Scientist: Start with the design and how it sits. The target is a bacterial nitric oxide synthase, possibly just one domain: MKINLLYGTETGNAEMLCEDIQASLADEHEVTLTNLEDAALANLTAEGAYIFVCSTYGDGDLPASAIDFGAMIEAEKPDLSAMTFSIFGLGDMDYEETYNNGSQRLLDLLIGCGGTQHGPRGLHDASSGKPPEDSALPWVKACLATLPA

The starting minibinder has 73 residues: MREREREERRRRRLEEVLLRALRELERQGIDASEIRELIEEFISSDDPTTEVAIEIQREARKLAKREGGKPFV

Modelled complex:
């Protein structure tokens, strides 16, 4: 199936995670990987499933590569009512008050434009010392397995 | 792509992530000399693993918290 995998990153962790996700799915799926800093409105109307991966910066903000995307969504308010998406966040529980708020903010932007969240938001805790692919890869496969036919 | 080439590309990605973490500490005005030394050891290592890179990033975030800086993940 076609999968639109998009990411927002501050230091590259979300980018590396998405490369792992793409590699794990490449035998069965056509995965298009897009950094949100390069995303246009056309990237949001493509056919297929949508998976977003988003890190968290500062006081719970969108990461650097997602800033312009967030501004575009707020300004253009595209109609995303045809989009079904899953979303995975990178956070750090050592900063509990803002834990994974970057992906929450991206989630809210997508829903605010009519997008439909499929499955639970996946969450990675960087304070765990575990690589994010340990939780993200099973999460992605579970999300895809429960997509409507 | 050959398996060795894929592993070398992943190593470069890990190095880039670590260097970006270092630059973020410096941008926040934090003395990151110890983190720089850890990254230099990683780059020159014969066996640079994802686990070591994750630990260095955790140390960088702990330093940021200790110095009143902002998180970055």
């Amino acid at each position: 199936m076609k999968i639109n995998l998009l990411y927002g990153t501050e230091t590259g962790n979300a980018e590396m995670l998405c490369e792992d996700i793409q590699a794990s799915l490449a035998d069965e799926h056509e995965v298009t990987l897009t950094n949100l800093e390069d995303a246009a409105l056309a990237n949001l109307t493509a056919e297929g499933a949508y998976i977003f991966v988003c890190s968290t910066y500062g006081d719970g903000d969108l990461p650097a590569s997602a800033i312009d995307f967030g501004a575009m969504i707020e300004a253009e308010k595209p109609d995303l009512s045809a989009m079904t998406f899953s979303i995975f966040g990178l956070g750090d529980m050592d900063y509990e008050e803002t834990y994974n708020n970057g992906s929450q903010r991206l989630l809210d932007l997508l829903i605010g434009c009519g997008g439909t969240q499929h499955g639970p938001r996946g969450l990675h805790d960087a304070s765990s010392g575990k690589p994010p692919e340990d939780s993200a890869l099973p999460w992605v496969k579970a999300c895809l397995a429960t997509l409507p036919a | 792509m050959r398996e060795r080439e894929r592993e070398e590309r992943r190593r470069r990605r890990l190095e880039e992530v670590l260097l970006r973490a270092l630059r973020e500490l410096e941008r926040q005005g934090i003395d990151a000399s110890e983190i720089r030394e850890l990254i230099e050891e990683f780059i020159s290592s014969d066996d640079p693993t994802t686990e070591v890179a994750i630990e260095i990033q955790r140390e960088a975030r702990k330093l940021a918290k200790r110095e009143g800086g902002k998180p970055f993940v």

Colleague: The structures and binding effects here are all computed, and none is measured. The binder's first helix lies across the target's Thr11, Gly12 and Met16, with arginines pairing with nearby acidic residues. Its third helix meets the target loops around Asp92 and Gly129, and its tail runs past the target's Tyr57, Gly58 and Tyr95. Each trial makes replacements in the binder and is compared with the incumbent, the best design so far.

Scientist: Tell me plainly whether P71Q helps or harms binding.

Colleague: It helps, as predicted, and becomes the incumbent. The tail's Pro71 rests against the target's Gly58 and Tyr95, with a backbone hydrogen bond to Gly58. Gln71 keeps all that, reaches the target's Thr56 and Tyr57, and adds hydrogen bonds to Thr98 and the Gly58 backbone. Its amide offers polar bonding that proline's ring cannot, which probably explains the gain.

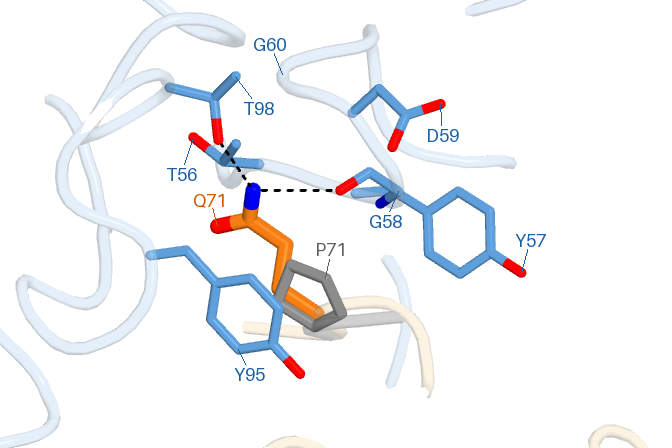
P71Q near the target's Gly58, Tyr95 and Thr98, with the old side chain gray, the new one orange and target residues blue. Here and below, any dashes link polar atoms that lie close in one sampled model; the description keeps to bonds found in a majority of the models.

Scientist: Is R10I likely to hurt the interaction?

Colleague: No, the predicted interaction stays about the same. Arg10, in the first helix, touches the target's Met16 and forms salt bridges with Asp20 and Glu133. Ile10 makes no lasting contact. Those bridges apparently add little, perhaps because water competes for the charges.

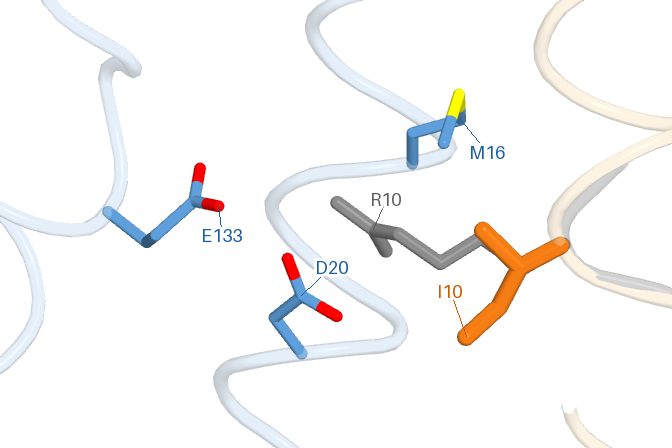
R10I with the target's Met16, Asp20 and Glu133.

Scientist: Is binding better after E24L+A64V, or not?

Colleague: Not better; essentially unchanged in the prediction. In the first helix, Leu24 removes a negative charge near the target's Glu10 and still leans on Tyr57, but both it and the binder's Arg27 lack the earlier hydrogen bonds to that tyrosine. Gains and losses may cancel. In the third helix, Val64 only grazes the target's Tyr95, as alanine does.

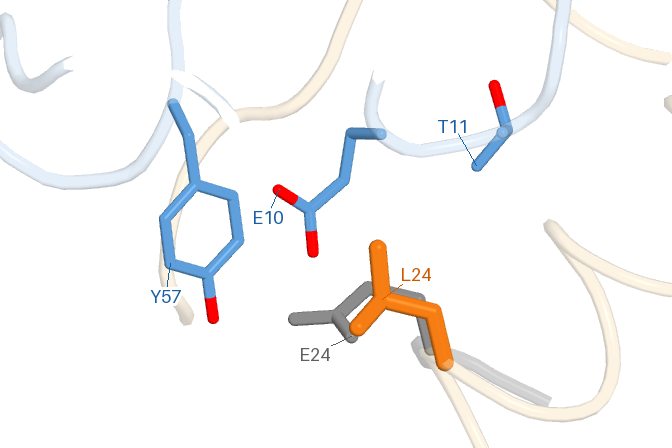
E24L with the target's Glu10, Thr11 and Tyr57.

Scientist: Does R13M+V17I help or harm?

Colleague: It is predicted to help, so both replacements join Gln71 in the incumbent. Met13 gives up arginine's salt bridge to the target's Glu19 but lies along Glu15, Met16 and Glu19. One helical turn away, Ile17 keeps valine's contacts with the target's Gly12 and Met16 and adds Thr11 and Asn13. The binder's Arg9 now pairs with Glu19. Fuller nonpolar packing is a plausible reason, though neither replacement can be credited alone.

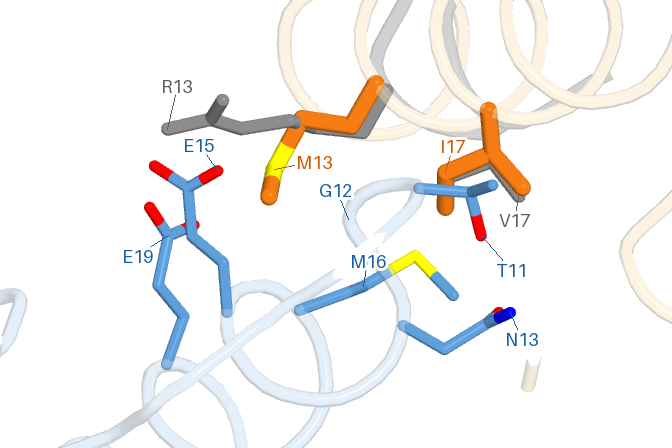
R13M+V17I with the target's Thr11, Gly12, Asn13, Glu15, Met16 and Glu19.

Scientist: Would you expect L14S+E51M to hurt?

Colleague: No, I expect much the same binding. Shrinking Leu14 to serine nearly removes its contact with the target's Met16, while Met51, in the third helix, reaches the target's Pro131, which glutamate does not. These could offset each other, or both could be minor.

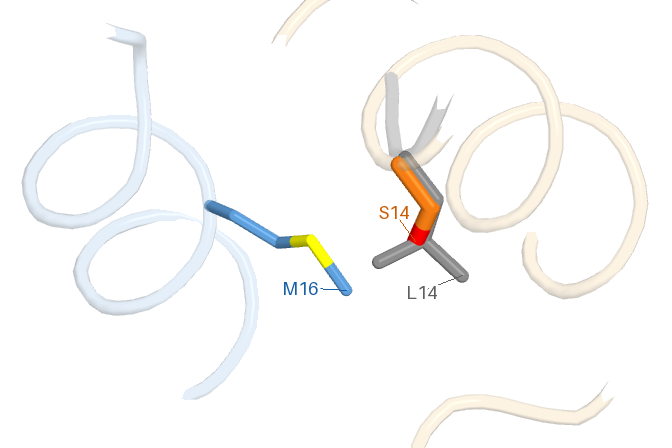
L14S beside the target's Met16.

Scientist: Is binding better after R20N?

Colleague: No, it is computed to be about level. Asn20, like arginine, touches the target's Thr11 and hydrogen-bonds to its backbone, although the binder's Ile17 loses contact with that threonine. The long, charged side chain seems unnecessary here.

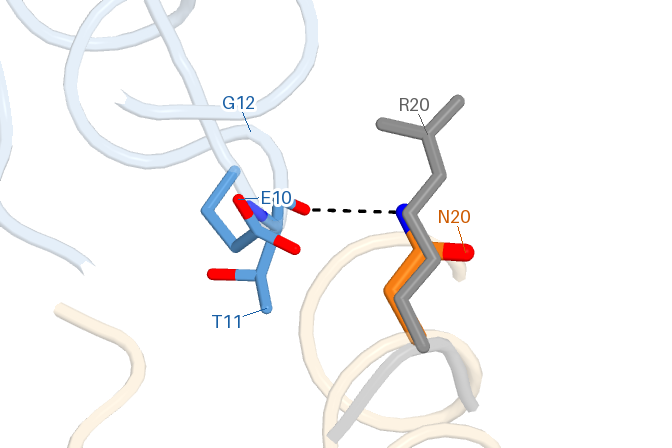
R20N with the target's Glu10, Thr11 and Gly12.

Scientist: Tell me whether E37R helps or harms.

Colleague: Neither, really, in the model. Position 37 is in the second helix, and neither side chain has a persistent contact with the target, so reversing the charge has little to act on.

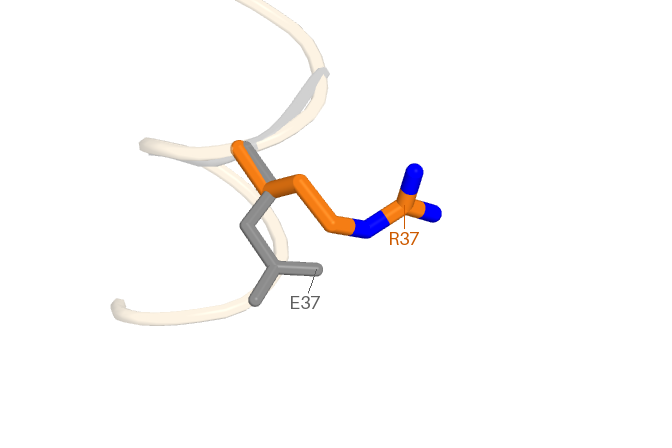
E37R, with no target residue close enough to be drawn.

Scientist: Is R6W+E51M likely to weaken the interaction?

Colleague: No, it probably stays the same, going by the prediction. Trp6, early in the first helix, settles against the target's Glu19, and Met51 again meets Pro131. Neither original residue holds on to the target, so the contacts alone don't explain the lack of gain.

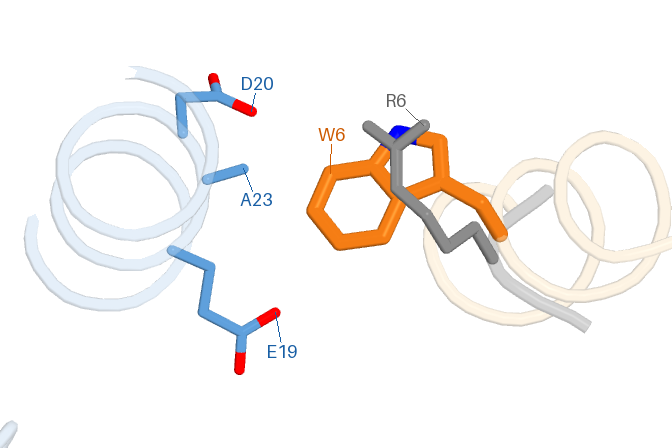
R6W with the target's Glu19, Asp20 and Ala23.

Scientist: Does E24Q make binding better, or not?

Colleague: Predicted binding hardly moves. The neutral amide turns a like-charge encounter with the target's Glu10 into a hydrogen bond. However, position 24 leaves the target's Tyr57, and the binder's Arg27 loses its bond there too. As with leucine, relieving the repulsion seems to come at a price.

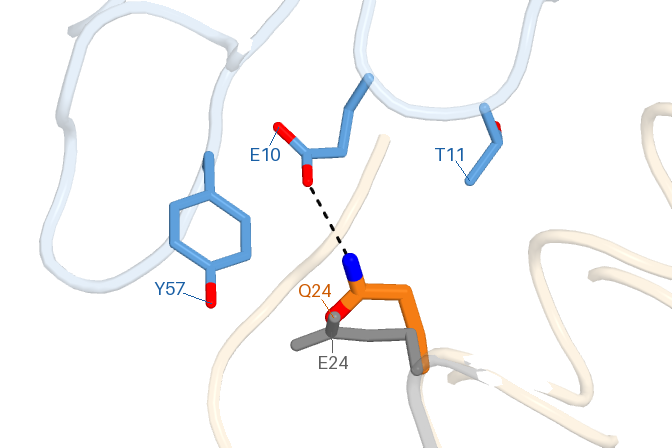
E24Q with the target's Glu10, Thr11 and Tyr57.

Scientist: Plainly, does F72Q help or harm?

Colleague: It harms predicted binding, and the incumbent stays. The tail's Phe72 lies against the target's Tyr57. Gln72 instead sits among the target's Thr56, Gly91, Asp92 and Tyr95, hydrogen-bonding to the backbones of Gly58, Asp92, Thr98 and Asn100. The binder's Lys65 also loses its backbone bond to Tyr95. I infer that the new bonds don't repay losing the aromatic contact and stripping water from an amide.

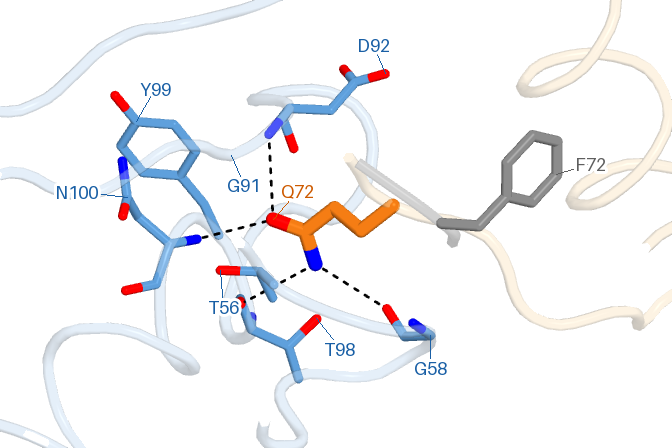
F72Q with the target's Thr56, Gly58, Gly91, Asp92, Thr98 and Asn100.

Scientist: Is Q71D+F72Q likely to hurt?

Colleague: Yes, the prediction is far worse, and the incumbent stays. Gln72 behaves as before. Asp71 loses glutamine's hold on the target's Thr56 to Gly58 stretch and Thr98, leaving just a backbone hydrogen bond to Tyr95, and the binder's Lys65 slips off that tyrosine. Since F72Q alone costs less, the extra damage points to Asp71, which is shorter and brings negative charge to an acidic region.

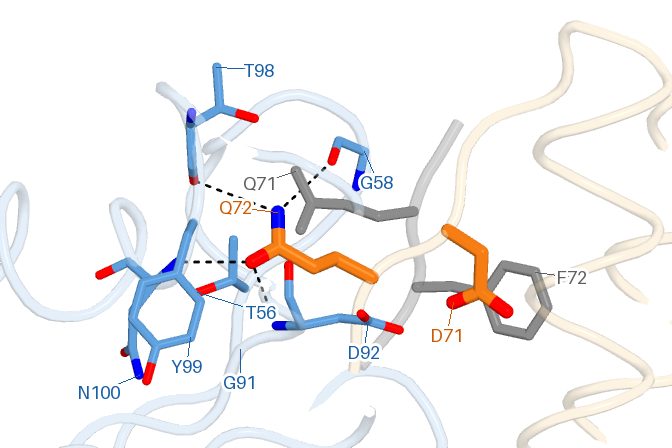
Q71D+F72Q with the target's Thr56, Gly58, Asp92, Thr98 and Asn100.

Scientist: Is binding better after R6W+E34G?

Colleague: Not better; about the same, as modelled. Trp6 now covers the target's Ala23 as well as Glu19, while position 34, in the second helix, stays out of contact either way. This patch seems to offer a large ring little reward.

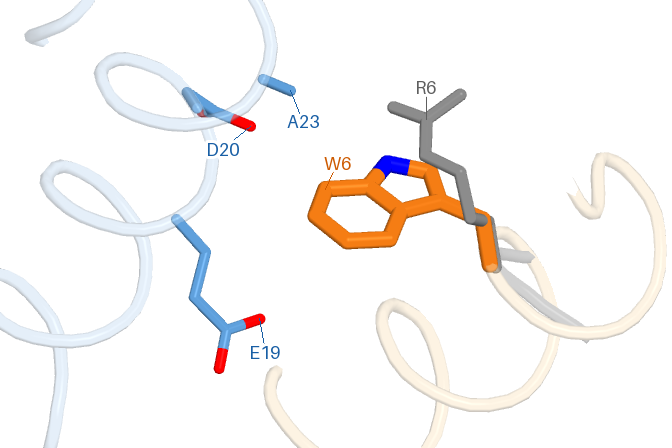
R6W with the target's Glu19, Asp20 and Ala23.

Scientist: Does R6W+R20N help or harm?

Colleague: Neither, by the prediction. Trp6 again meets the target's Glu19 and Ala23, and Asn20 preserves the bond to the Thr11 backbone. The binder's Ile17 loses Thr11, and its Arg27 loses Tyr57. With R20N neutral alone, there is little sign that it masks a benefit from tryptophan.

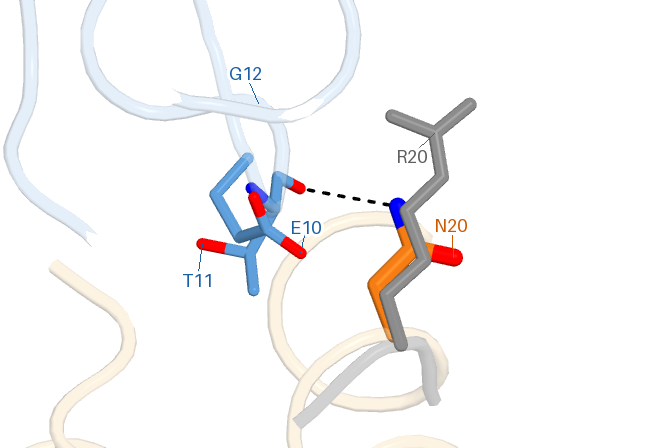
R20N with the target's Glu10, Thr11 and Gly12.

Scientist: Should I expect L14N+R27V to hurt?

Colleague: No, the computed interaction is much the same. Asn14 still touches the target's Met16, while Val27 cannot make arginine's hydrogen bond to Tyr57. The binder's Arg10 also loses its bridge to the target's Glu133. Together with the serine trial, this suggests position 14 need not be hydrophobic.

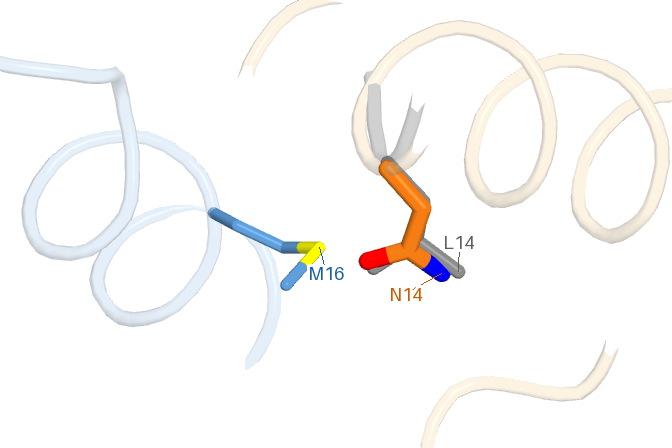
L14N beside the target's Met16.

Scientist: Is binding better after R9A+F72I, or not?

Colleague: No, it's predicted to be worse, and the incumbent stays. Ala9 loses the salt bridge to the target's Glu19. Ile72 loses Tyr57 and only brushes the target's Glu10, Thr11 and Thr56, and the binder's Gly69 drops its backbone bond to Tyr95. Either replacement could be responsible, but the result fits the idea from F72Q that the flat ring matters.

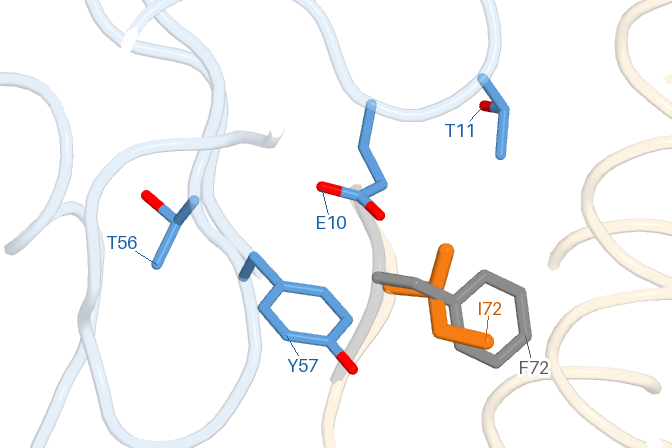
F72I with the target's Glu10, Thr11, Thr56 and Tyr57.

Scientist: Tell me whether R10H+R20Y helps or harms.

Colleague: Neither, really, as computed. His10 keeps the target's Met16 but forgoes the salt bridges. Tyr20 still touches the target's Thr11, trading the backbone bond for a hydrogen bond to Glu10, and the binder's Phe72 gains contact with Thr11. Both positions again look tolerant.

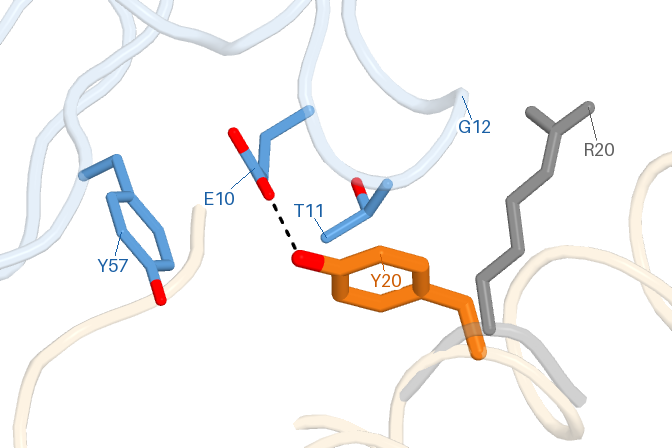
R20Y with the target's Glu10, Thr11, Gly12 and Tyr57.

Scientist: Which design comes out best overall?

Colleague: The one carrying P71Q+R13M+V17I. Its predicted binding is far better than the start's, and its interface is modelled with confidence: MREREREERRRRMLEEILLRALRELERQGIDASEIRELIEEFISSDDPTTEVAIEIQREARKLAKREGGKQFV

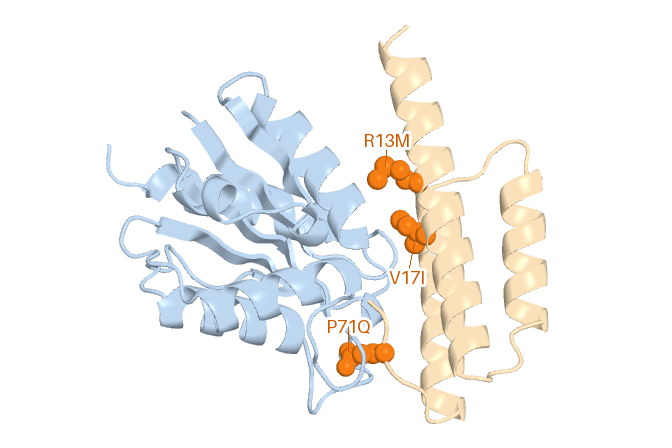
The final complex, with the target pale blue, the binder pale orange and the side chains that differ from the start as orange spheres.

Scientist: What does this target want from a binder?

Colleague: The predictions favor a closely fitted tail and nonpolar packing along the first helix. In the tail, that means a neutral, hydrogen-bonding glutamine at 71, reaching the target's Gly58 and Thr98, and an aromatic ring at 72 against Tyr57. In the helix, methionine at 13 and isoleucine at 17 are favored as a pair, covering the target from Thr11 to Glu19. The binder's Ile54, Gln57, Arg58, Arg61 and Lys65 supply the third helix's contacts, but no trial tests them.

The predictions argue against aspartate at 71 and glutamine at 72, and suggest caution with isoleucine at 72 or removing Arg9, which fare worse together. Positions 10, 14, 20, 24 and 27 tolerate the replacements tried, and added bulk at 6 or 51 brings no clear gain. Extra contacts alone do not make a design better here.